Interface replacements in a minibinder against Excise

The target is Excise, in a sequence that may represent one domain of the protein: MPARSDESSTTADEITVSKAATLYDVSKRTLQALAVSGRIPARLVGKTYLLDHQAVRLYAQARQATRDLNDYAQAAS

Its binding site lies mainly along a helical stretch near the C-terminus, with an additional arginine from a loop. The starting design is an 86-residue helical minibinder: SNEEERVKRYLKIGEEVGKKGTKALRRFLVKLLKKFGEKRAAKLLKKLPEKYVEAFAKEAKFLETLIKYIVSGEAEIFFELLAELQ

Predicted structure:
């Protein structure tokens, strides 16, 4: 489980969609959709979302973990 | 931390339950989800295809990851993402 103190390049609790997309290899479109839908805590500043960094990290980890699990289960079936 | 110790404790239990079979493991995980307030995730787990429950029983890394999300209250997004891959 990632800790809140794990940040890519800053001590801020927020991360831009662009930085998050690069850091976690998740498309900007996906991250924006998560922000708009309220699935990830975010605030809109101008035309870009500032996302809660820990929430993005947890989402990215969940995304990779589910892909790994699905690949394993498909190979075993 | 308390969360890390809790995960280790439930993982050990889950591994022992998994040796009894996937039906027992699914029941354990449903109870665990309810204990951590994840009622919607529990409903999703009840319908989860058997191949995934088999993976949790066979590979501790997948079971540990799931238990981490259960303990942190983030299990629903895990199952939603998994469903999207089907």
């Amino acid at each position: 489980m990632p800790a809140r103190s794990d940040e890519s390049s800053t001590t801020a609790d927020e991360i831009t969609v662009s930085k998050a997309a690069t850091l976690y290899d998740v498309s900007k479109r996906t991250l924006q959709a998560l922000a708009v839908s309220g699935r990830i805590p975010a605030r809109l500043v101008g035309k870009t979302y500032l996302l809660d960094h820990q929430a993005v990290r947890l989402y990215a980890q969940a995304r990779q973990a589910t892909r790994d699990l699905n690949d394993y289960a498909q190979a075993a079936s | 931390s308390n969360e890390e110790e809790r995960v280790k404790r439930y993982l050990k239990i889950g591994e022992e339950v998994g040796k009894k079979g996937t039906k027992a493991l699914r029941r354990f995980l449903v109870k665990l989800l309810k204990k951590f307030g994840e009622k919607r995730a529990a409903k999703l787990l009840k319908k989860l295809p058997e191949k995934y429950v088999e993976a949790f029983a066979k590979e501790a890394k997948f079971l540990e990851t799931l238990i981490k999300y259960i303990v942190s209250g983030e299990a629903e997004i895990f199952f939603e993402l998994l469903a999207e891959l089907q």

All structures and binding effects described here are computed, and none is measured. Each trial modifies the incumbent, meaning the best design up to that point.

Trial 1. With A55E, predicted affinity falls sharply. Binder Ala55, in helix 4, rests against target Tyr72, and the glutamate variant cannot be placed reliably on the target. A charged group is probably costly to bury beside this aromatic ring. The starting design remains the incumbent.

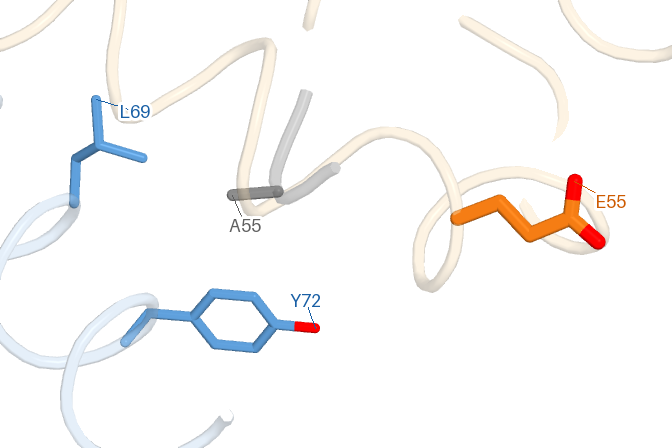
A55E, overlaid on the earlier design's pose, with the old side chain in gray, the new one in orange, and target Leu69 and Tyr72 in blue. Throughout, dashed lines are the polar contacts of just the one model drawn; only those that persist from model to model count as bonds in the text.

Trial 2. The design carrying E3R and F62L is expected to be a much weaker binder and is dropped. Binder Glu3, in helix 1, has no stable contact with the target, whereas Phe62, in helix 5, lies against target Asp68, Leu69 and Tyr72. The variant's binding mode is uncertain. Loss of the ring is the likelier cause, although this pair does not isolate it.

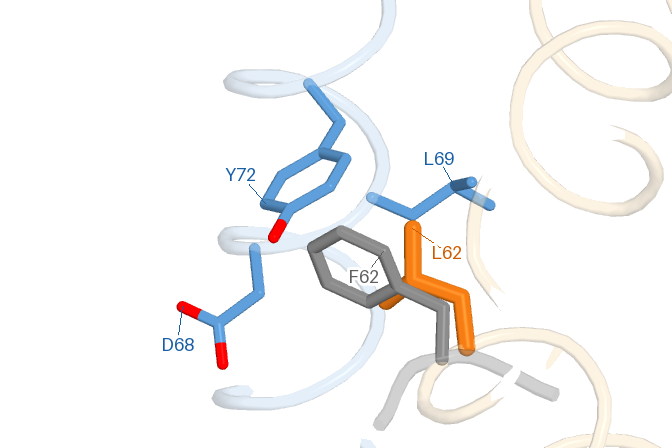
F62L beside target Asp68, Leu69 and Tyr72.

Trial 3. L85D lowers predicted affinity and is not kept. In helix 6, binder Leu85 covers target Thr66, Arg67 and Asn70, while aspartate makes no lasting contact. These target residues are polar, but their carbon atoms seem to offer a surface better suited to leucine than to a short acid, even with an arginine nearby.

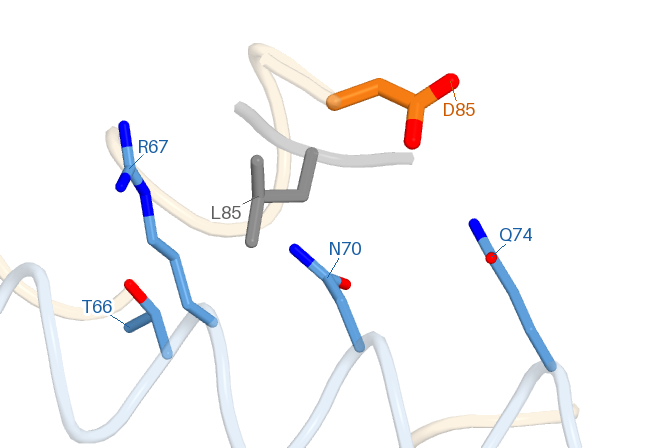
L85D with target Thr66, Arg67, Asn70 and Gln74.

Trial 4. When Y69F and L82Y are combined, predicted affinity falls, so the incumbent stands. Binder Tyr69, in helix 5, hydrogen-bonds to the backbone of target Leu58 and Ala62. Phenylalanine lies against target Leu58, Gln61 and Ala62 but lacks the hydroxyl for that bonding. In helix 6, binder Tyr82 keeps the leucine's contact with target Thr66 but not with Leu69, and binder Leu85 loses target Asn70. Either replacement could be responsible.

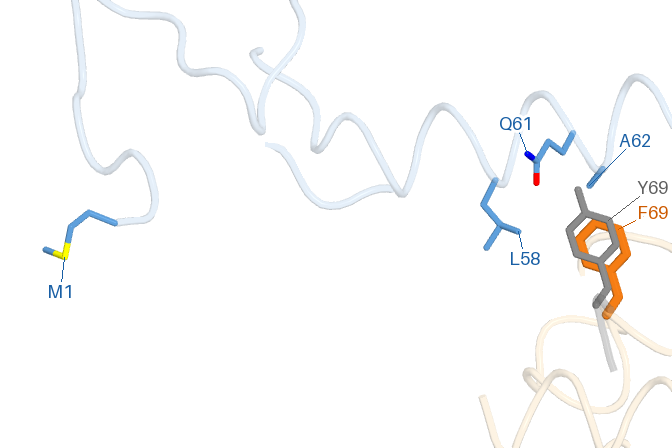
Y69F near target Leu58, Gln61 and Ala62.

Trial 5. E3Q leaves predicted affinity about the same. Neither glutamate nor glutamine at this helix 1 position engages the target consistently, which may explain why removing the charge matters little. The replacement is not carried forward.

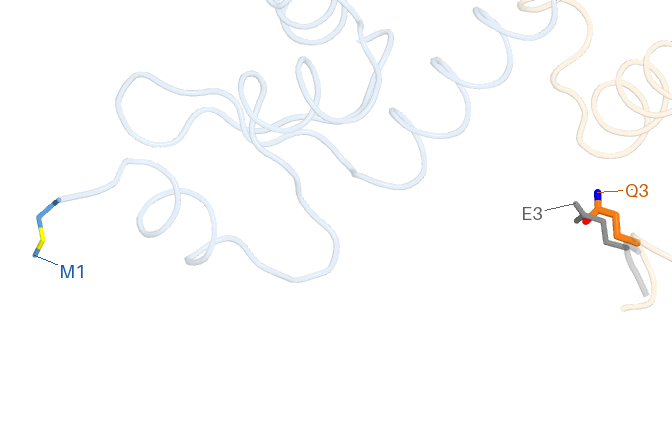
E3Q shown with target Met1.

Trial 6. The F56V variant is expected to be a weaker binder, and phenylalanine is retained. Both side chains reach from helix 4 to target Leu69, so the contact partner alone does not explain the result. The smaller valine may cover that leucine less fully, and its β-branching is less favorable in a helix.

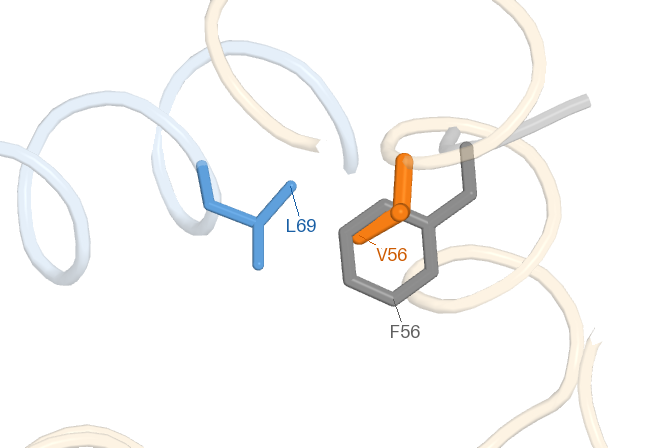
F56V next to target Leu69.

Trial 7. After A55I, predicted affinity is essentially unchanged. Binder Ile55 keeps the alanine's contact with target Tyr72 and extends to Leu69 and Ala73, while binder Gln86 gains a hydrogen bond to target Asn70. These additions bring no clear benefit, and alanine stays. Since a larger residue fits here, the glutamate of trial 1 probably suffers more from its charge than from its size.

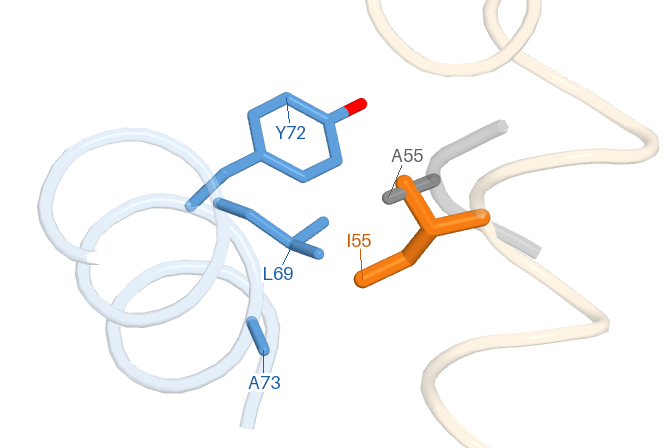
A55I among target Leu69, Tyr72 and Ala73.

Trial 8. Pairing L82F with L85V causes a large fall in predicted affinity, and neither is kept. In the incumbent, binder Leu82 meets target Thr66 and Leu69, and binder Leu85 continues the packing across target Thr66, Arg67 and Asn70. No dependable arrangement emerges for the variant. Enlarging one residue while shortening its neighbor a turn away may spoil the fit between the helices.

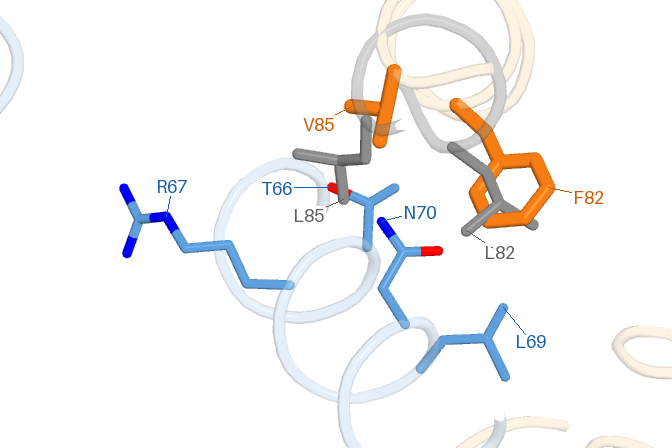
L82F and L85V with target Thr66, Arg67, Leu69 and Asn70.

Trial 9. K68I and E80Y together are expected to give a far weaker binder, leaving the incumbent in place. Binder Lys68, in helix 5, has no persistent target contact, while Glu80, in helix 6, forms a salt bridge with target Arg39. Tyrosine cannot supply that charge pairing, and both replacements make the binder more hydrophobic. The modelled complex is too uncertain to show which effect matters.

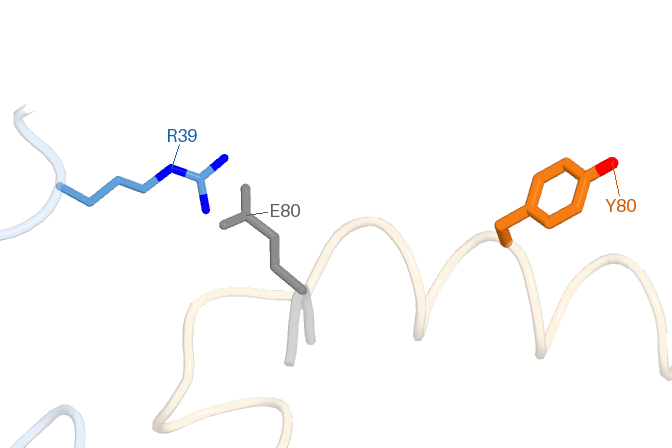
E80Y, overlaid on the earlier design's pose, with target Arg39.

Trial 10. With K51V and Y69I, predicted affinity falls steeply, and the pair is discarded. Binder Val51, in helix 4, touches target Ala73 as the lysine does. Binder Ile69, however, loses both the tyrosine's packing and its hydrogen bonding to the backbone of target Leu58 and Ala62. This points to position 69, without excluding a cost from the valine.

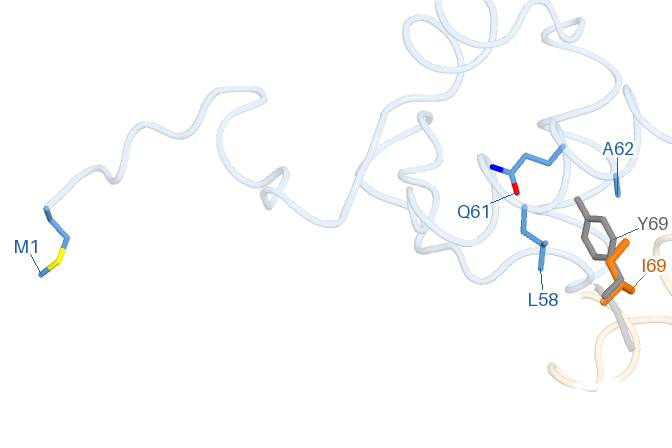
Y69I with target Leu58, Gln61 and Ala62.

Trial 11. With R6K and E74H, predicted affinity rises. Binder position 6, in helix 1, makes no regular target contact as either residue. In helix 6, Glu74 only grazes target Leu58, whereas histidine settles against it. A largely uncharged ring plausibly suits this nonpolar residue better than a carboxylate does, though the replacements are not tested separately. Both enter the new incumbent.

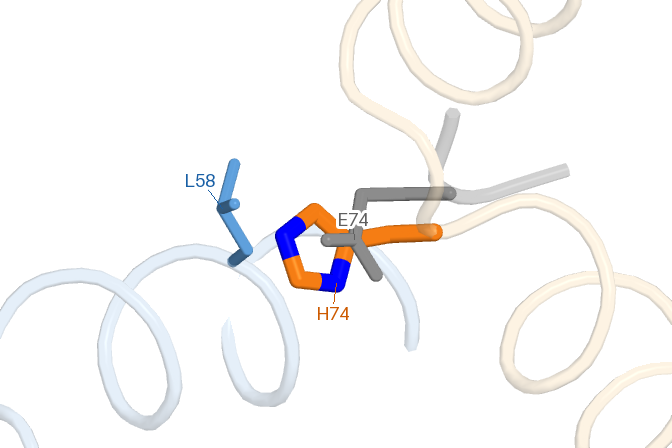
E74H beside target Leu58.

Trial 12. The combination of F62L and H74N is expected to bind much more weakly and is set aside. It removes the binder's phenyl ring from target Asp68, Leu69 and Tyr72, and its newly acquired imidazole from target Leu58. As in trial 2, which shares F62L, the variant has no well-defined placement. Any separate effect of the asparagine is unresolved.

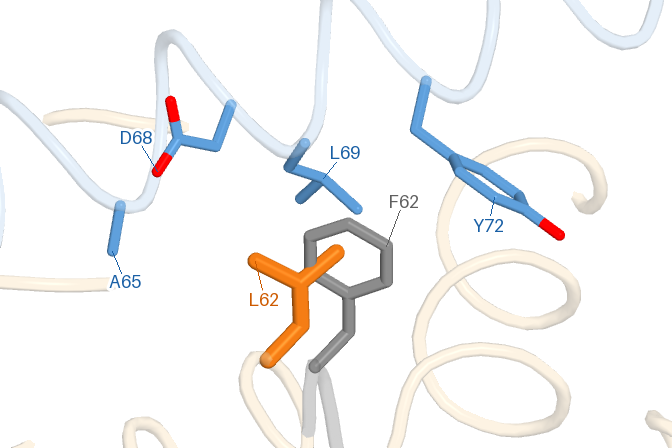
F62L with target Ala65, Asp68, Leu69 and Tyr72.

Trial 13. L81T is expected to make a stronger binder, and it joins the incumbent. Binder Leu81, in helix 6, contacts target Tyr59, Ala62, Arg63 and Thr66, and threonine keeps all of these except Tyr59. The contacts do not account for the gain. A smaller, partly polar side chain may sit more comfortably against this part of the target helix.

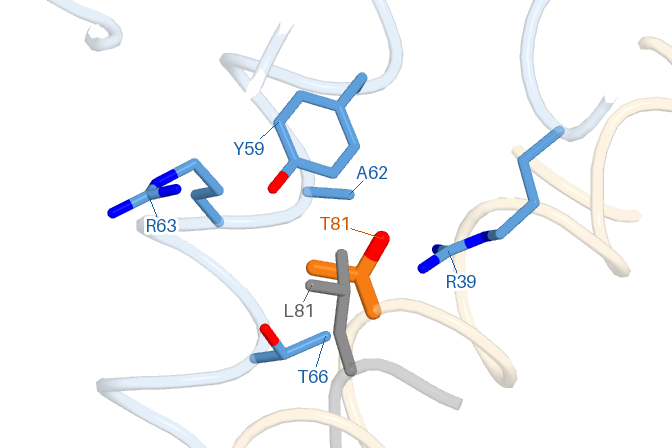
L81T with target Tyr59, Ala62, Arg63 and Thr66.

Trial 14. K23R with F62H produces no appreciable change in predicted affinity, and the incumbent is retained. Binder position 23, in helix 2, has no settled target contact before or after. Binder His62 preserves the packing against target Asp68, Leu69 and Tyr72, although binder Glu59 loses its hydrogen bond to that tyrosine. The site appears to accept a more polar residue that is still flat and aromatic.

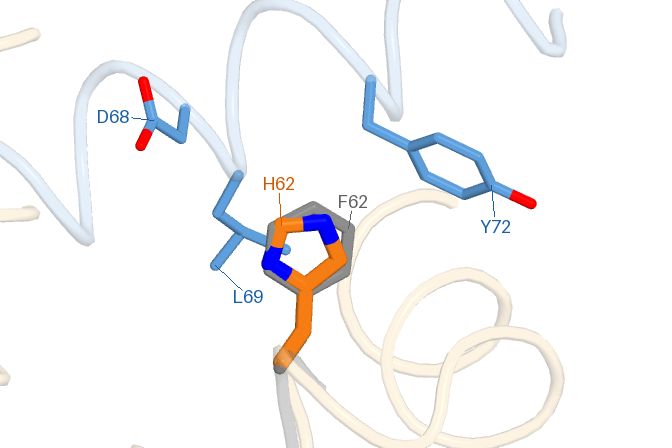
F62H beside target Asp68, Leu69 and Tyr72.

Trial 15. I77V and E80D raise predicted affinity, and both are carried forward. Each shortens a side chain in helix 6. Binder Ile77 lies against target Ala55 and Tyr59, whereas valine only brushes target Leu58, Tyr59 and Ala62. Binder Asp80 gives up the salt bridge and scarcely reaches target Arg39. Meanwhile, binder Thr81 gains packing against target Tyr59 and hydrogen bonds to target Thr66 and the Ala62 backbone. Shorter neighbors may allow the threonine to seat more closely.

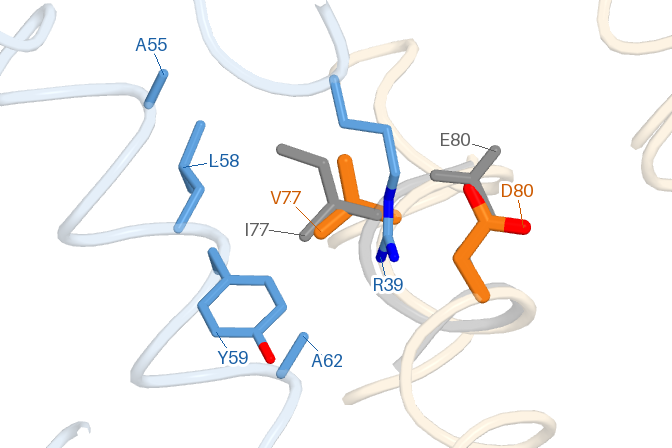
I77V and E80D with target Arg39, Ala55, Leu58, Tyr59 and Ala62.

Trial 16. Introducing F78Y and L85K greatly lowers predicted affinity, so neither is adopted. In the incumbent's helix 6, Phe78 covers target Thr66 and Leu69, and Leu85 lies along target Thr66, Arg67 and Asn70. The variant cannot be positioned with confidence. Burial of the added hydroxyl and repulsion between the lysine and target Arg67 are both possible causes.

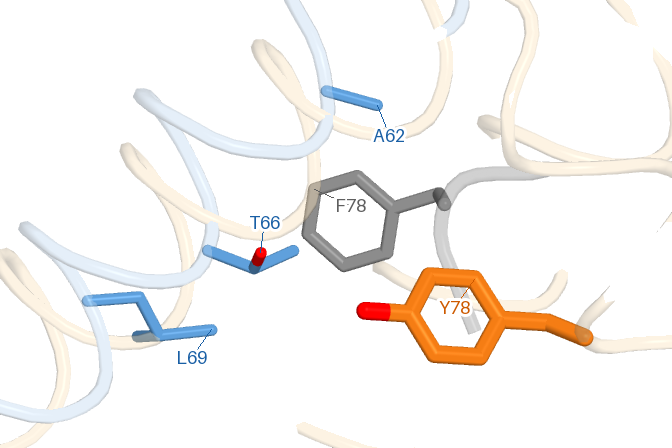
F78Y, overlaid on the earlier design's pose, with target Ala62, Thr66 and Leu69.

Trial 17. The variant with Y69F and T81N is expected to be a much weaker binder and is rejected. Both new residues still touch the target, but binder Phe69 loses the hydrogen bonds to the backbone of target Leu58 and Ala62, and binder Asn81 lacks the threonine's bonds to target Ala62 and Thr66. Binder Glu84 also loses its packing and hydrogen bond with target Tyr59. Packing alone seems unable to replace these polar interactions.

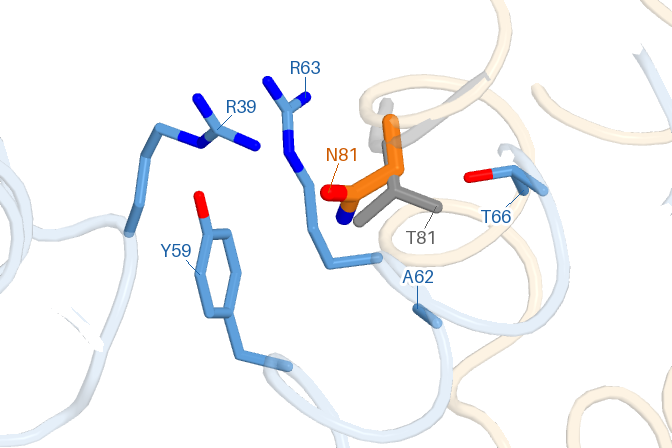
T81N with target Tyr59, Ala62, Arg63 and Thr66.

Trial 18. With E5R and D80E, predicted affinity falls, and the incumbent holds. Binder position 5, in helix 1, forms no sustained target contact in either version. Binder Glu80 restores the salt bridge to target Arg39, but binder Thr81 loses its hydrogen bonds to target Thr66 and the Ala62 backbone. Read with trial 15, this suggests that the threonine's bonds outweigh that salt bridge, although E5R may also contribute.

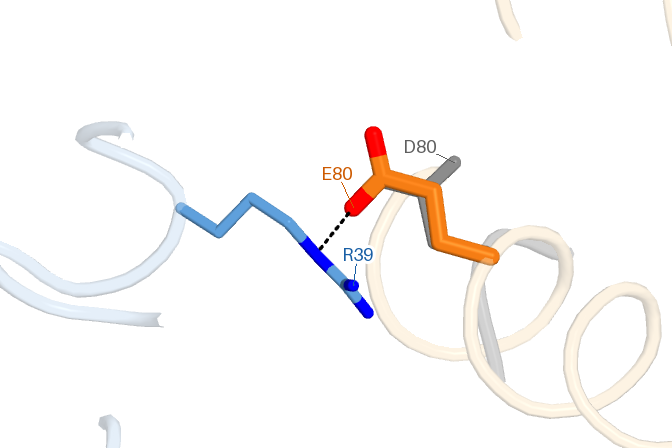
D80E next to target Arg39.

Trial 19. F62L alone brings a large fall in predicted affinity and is not retained. Leucine still contacts target Asp68, Leu69 and Tyr72, yet binder Thr81 loses its hydrogen bonds and its packing against target Tyr59. The ring at binder position 62 may therefore help set the alignment of the wider interface. This result also supports a role for F62L in trials 2 and 12.

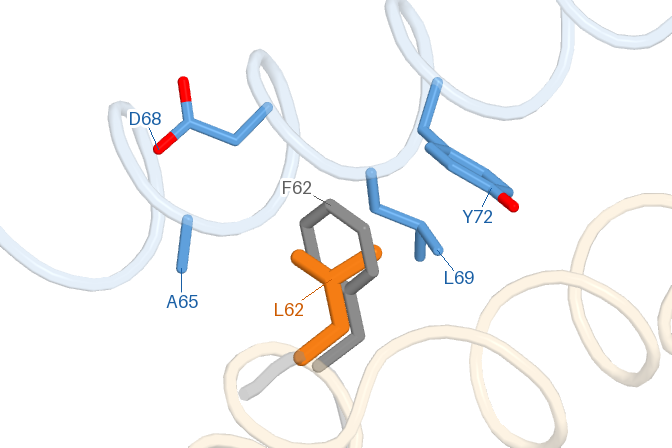
F62L among target Ala65, Asp68, Leu69 and Tyr72.

The best design overall is the incumbent from trial 15, which carries R6K, E74H, I77V, E80D and L81T. It is expected to be a much stronger binder than the starting design, and its interface is modelled with confidence. Its sequence is: SNEEEKVKRYLKIGEEVGKKGTKALRRFLVKLLKKFGEKRAAKLLKKLPEKYVEAFAKEAKFLETLIKYIVSGHAEVFFDTLAELQ

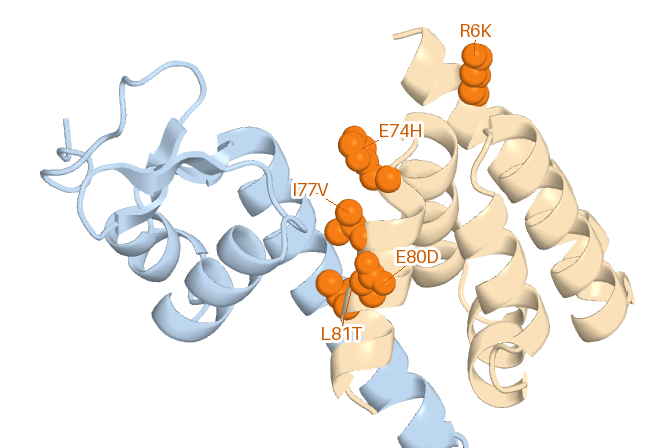
The final complex, with the target in pale blue, the binder in pale orange, and side chains that differ from the start as orange spheres.

Against Excise, the predictions favor nonpolar coverage of target Thr66, Leu69 and Tyr72, supplied by binder Phe56, Phe62, Phe78, Leu82 and Leu85. Binder position 62 appears to need an aromatic ring, with histidine tolerated, while position 55 accepts alanine or isoleucine. Binder Tyr52 and Glu59 hydrogen-bond to target Asn70 and Tyr72, respectively, and binder Glu84 engages target Arg39 and Tyr59, but these binder positions are untested.

Around target Leu58 and Ala62, the predictions favor hydroxyl groups that reach the backbone, from binder Tyr69 and Thr81, accompanied by His74 and short side chains at 77 and 80. They disfavor an acid at binder position 55 or 85, valine at 56 and leucine at 62. On the evidence of paired replacements, they also argue against removing the Tyr69 hydroxyl, or regaining a salt bridge at position 80 at the expense of the Thr81 hydrogen bonds.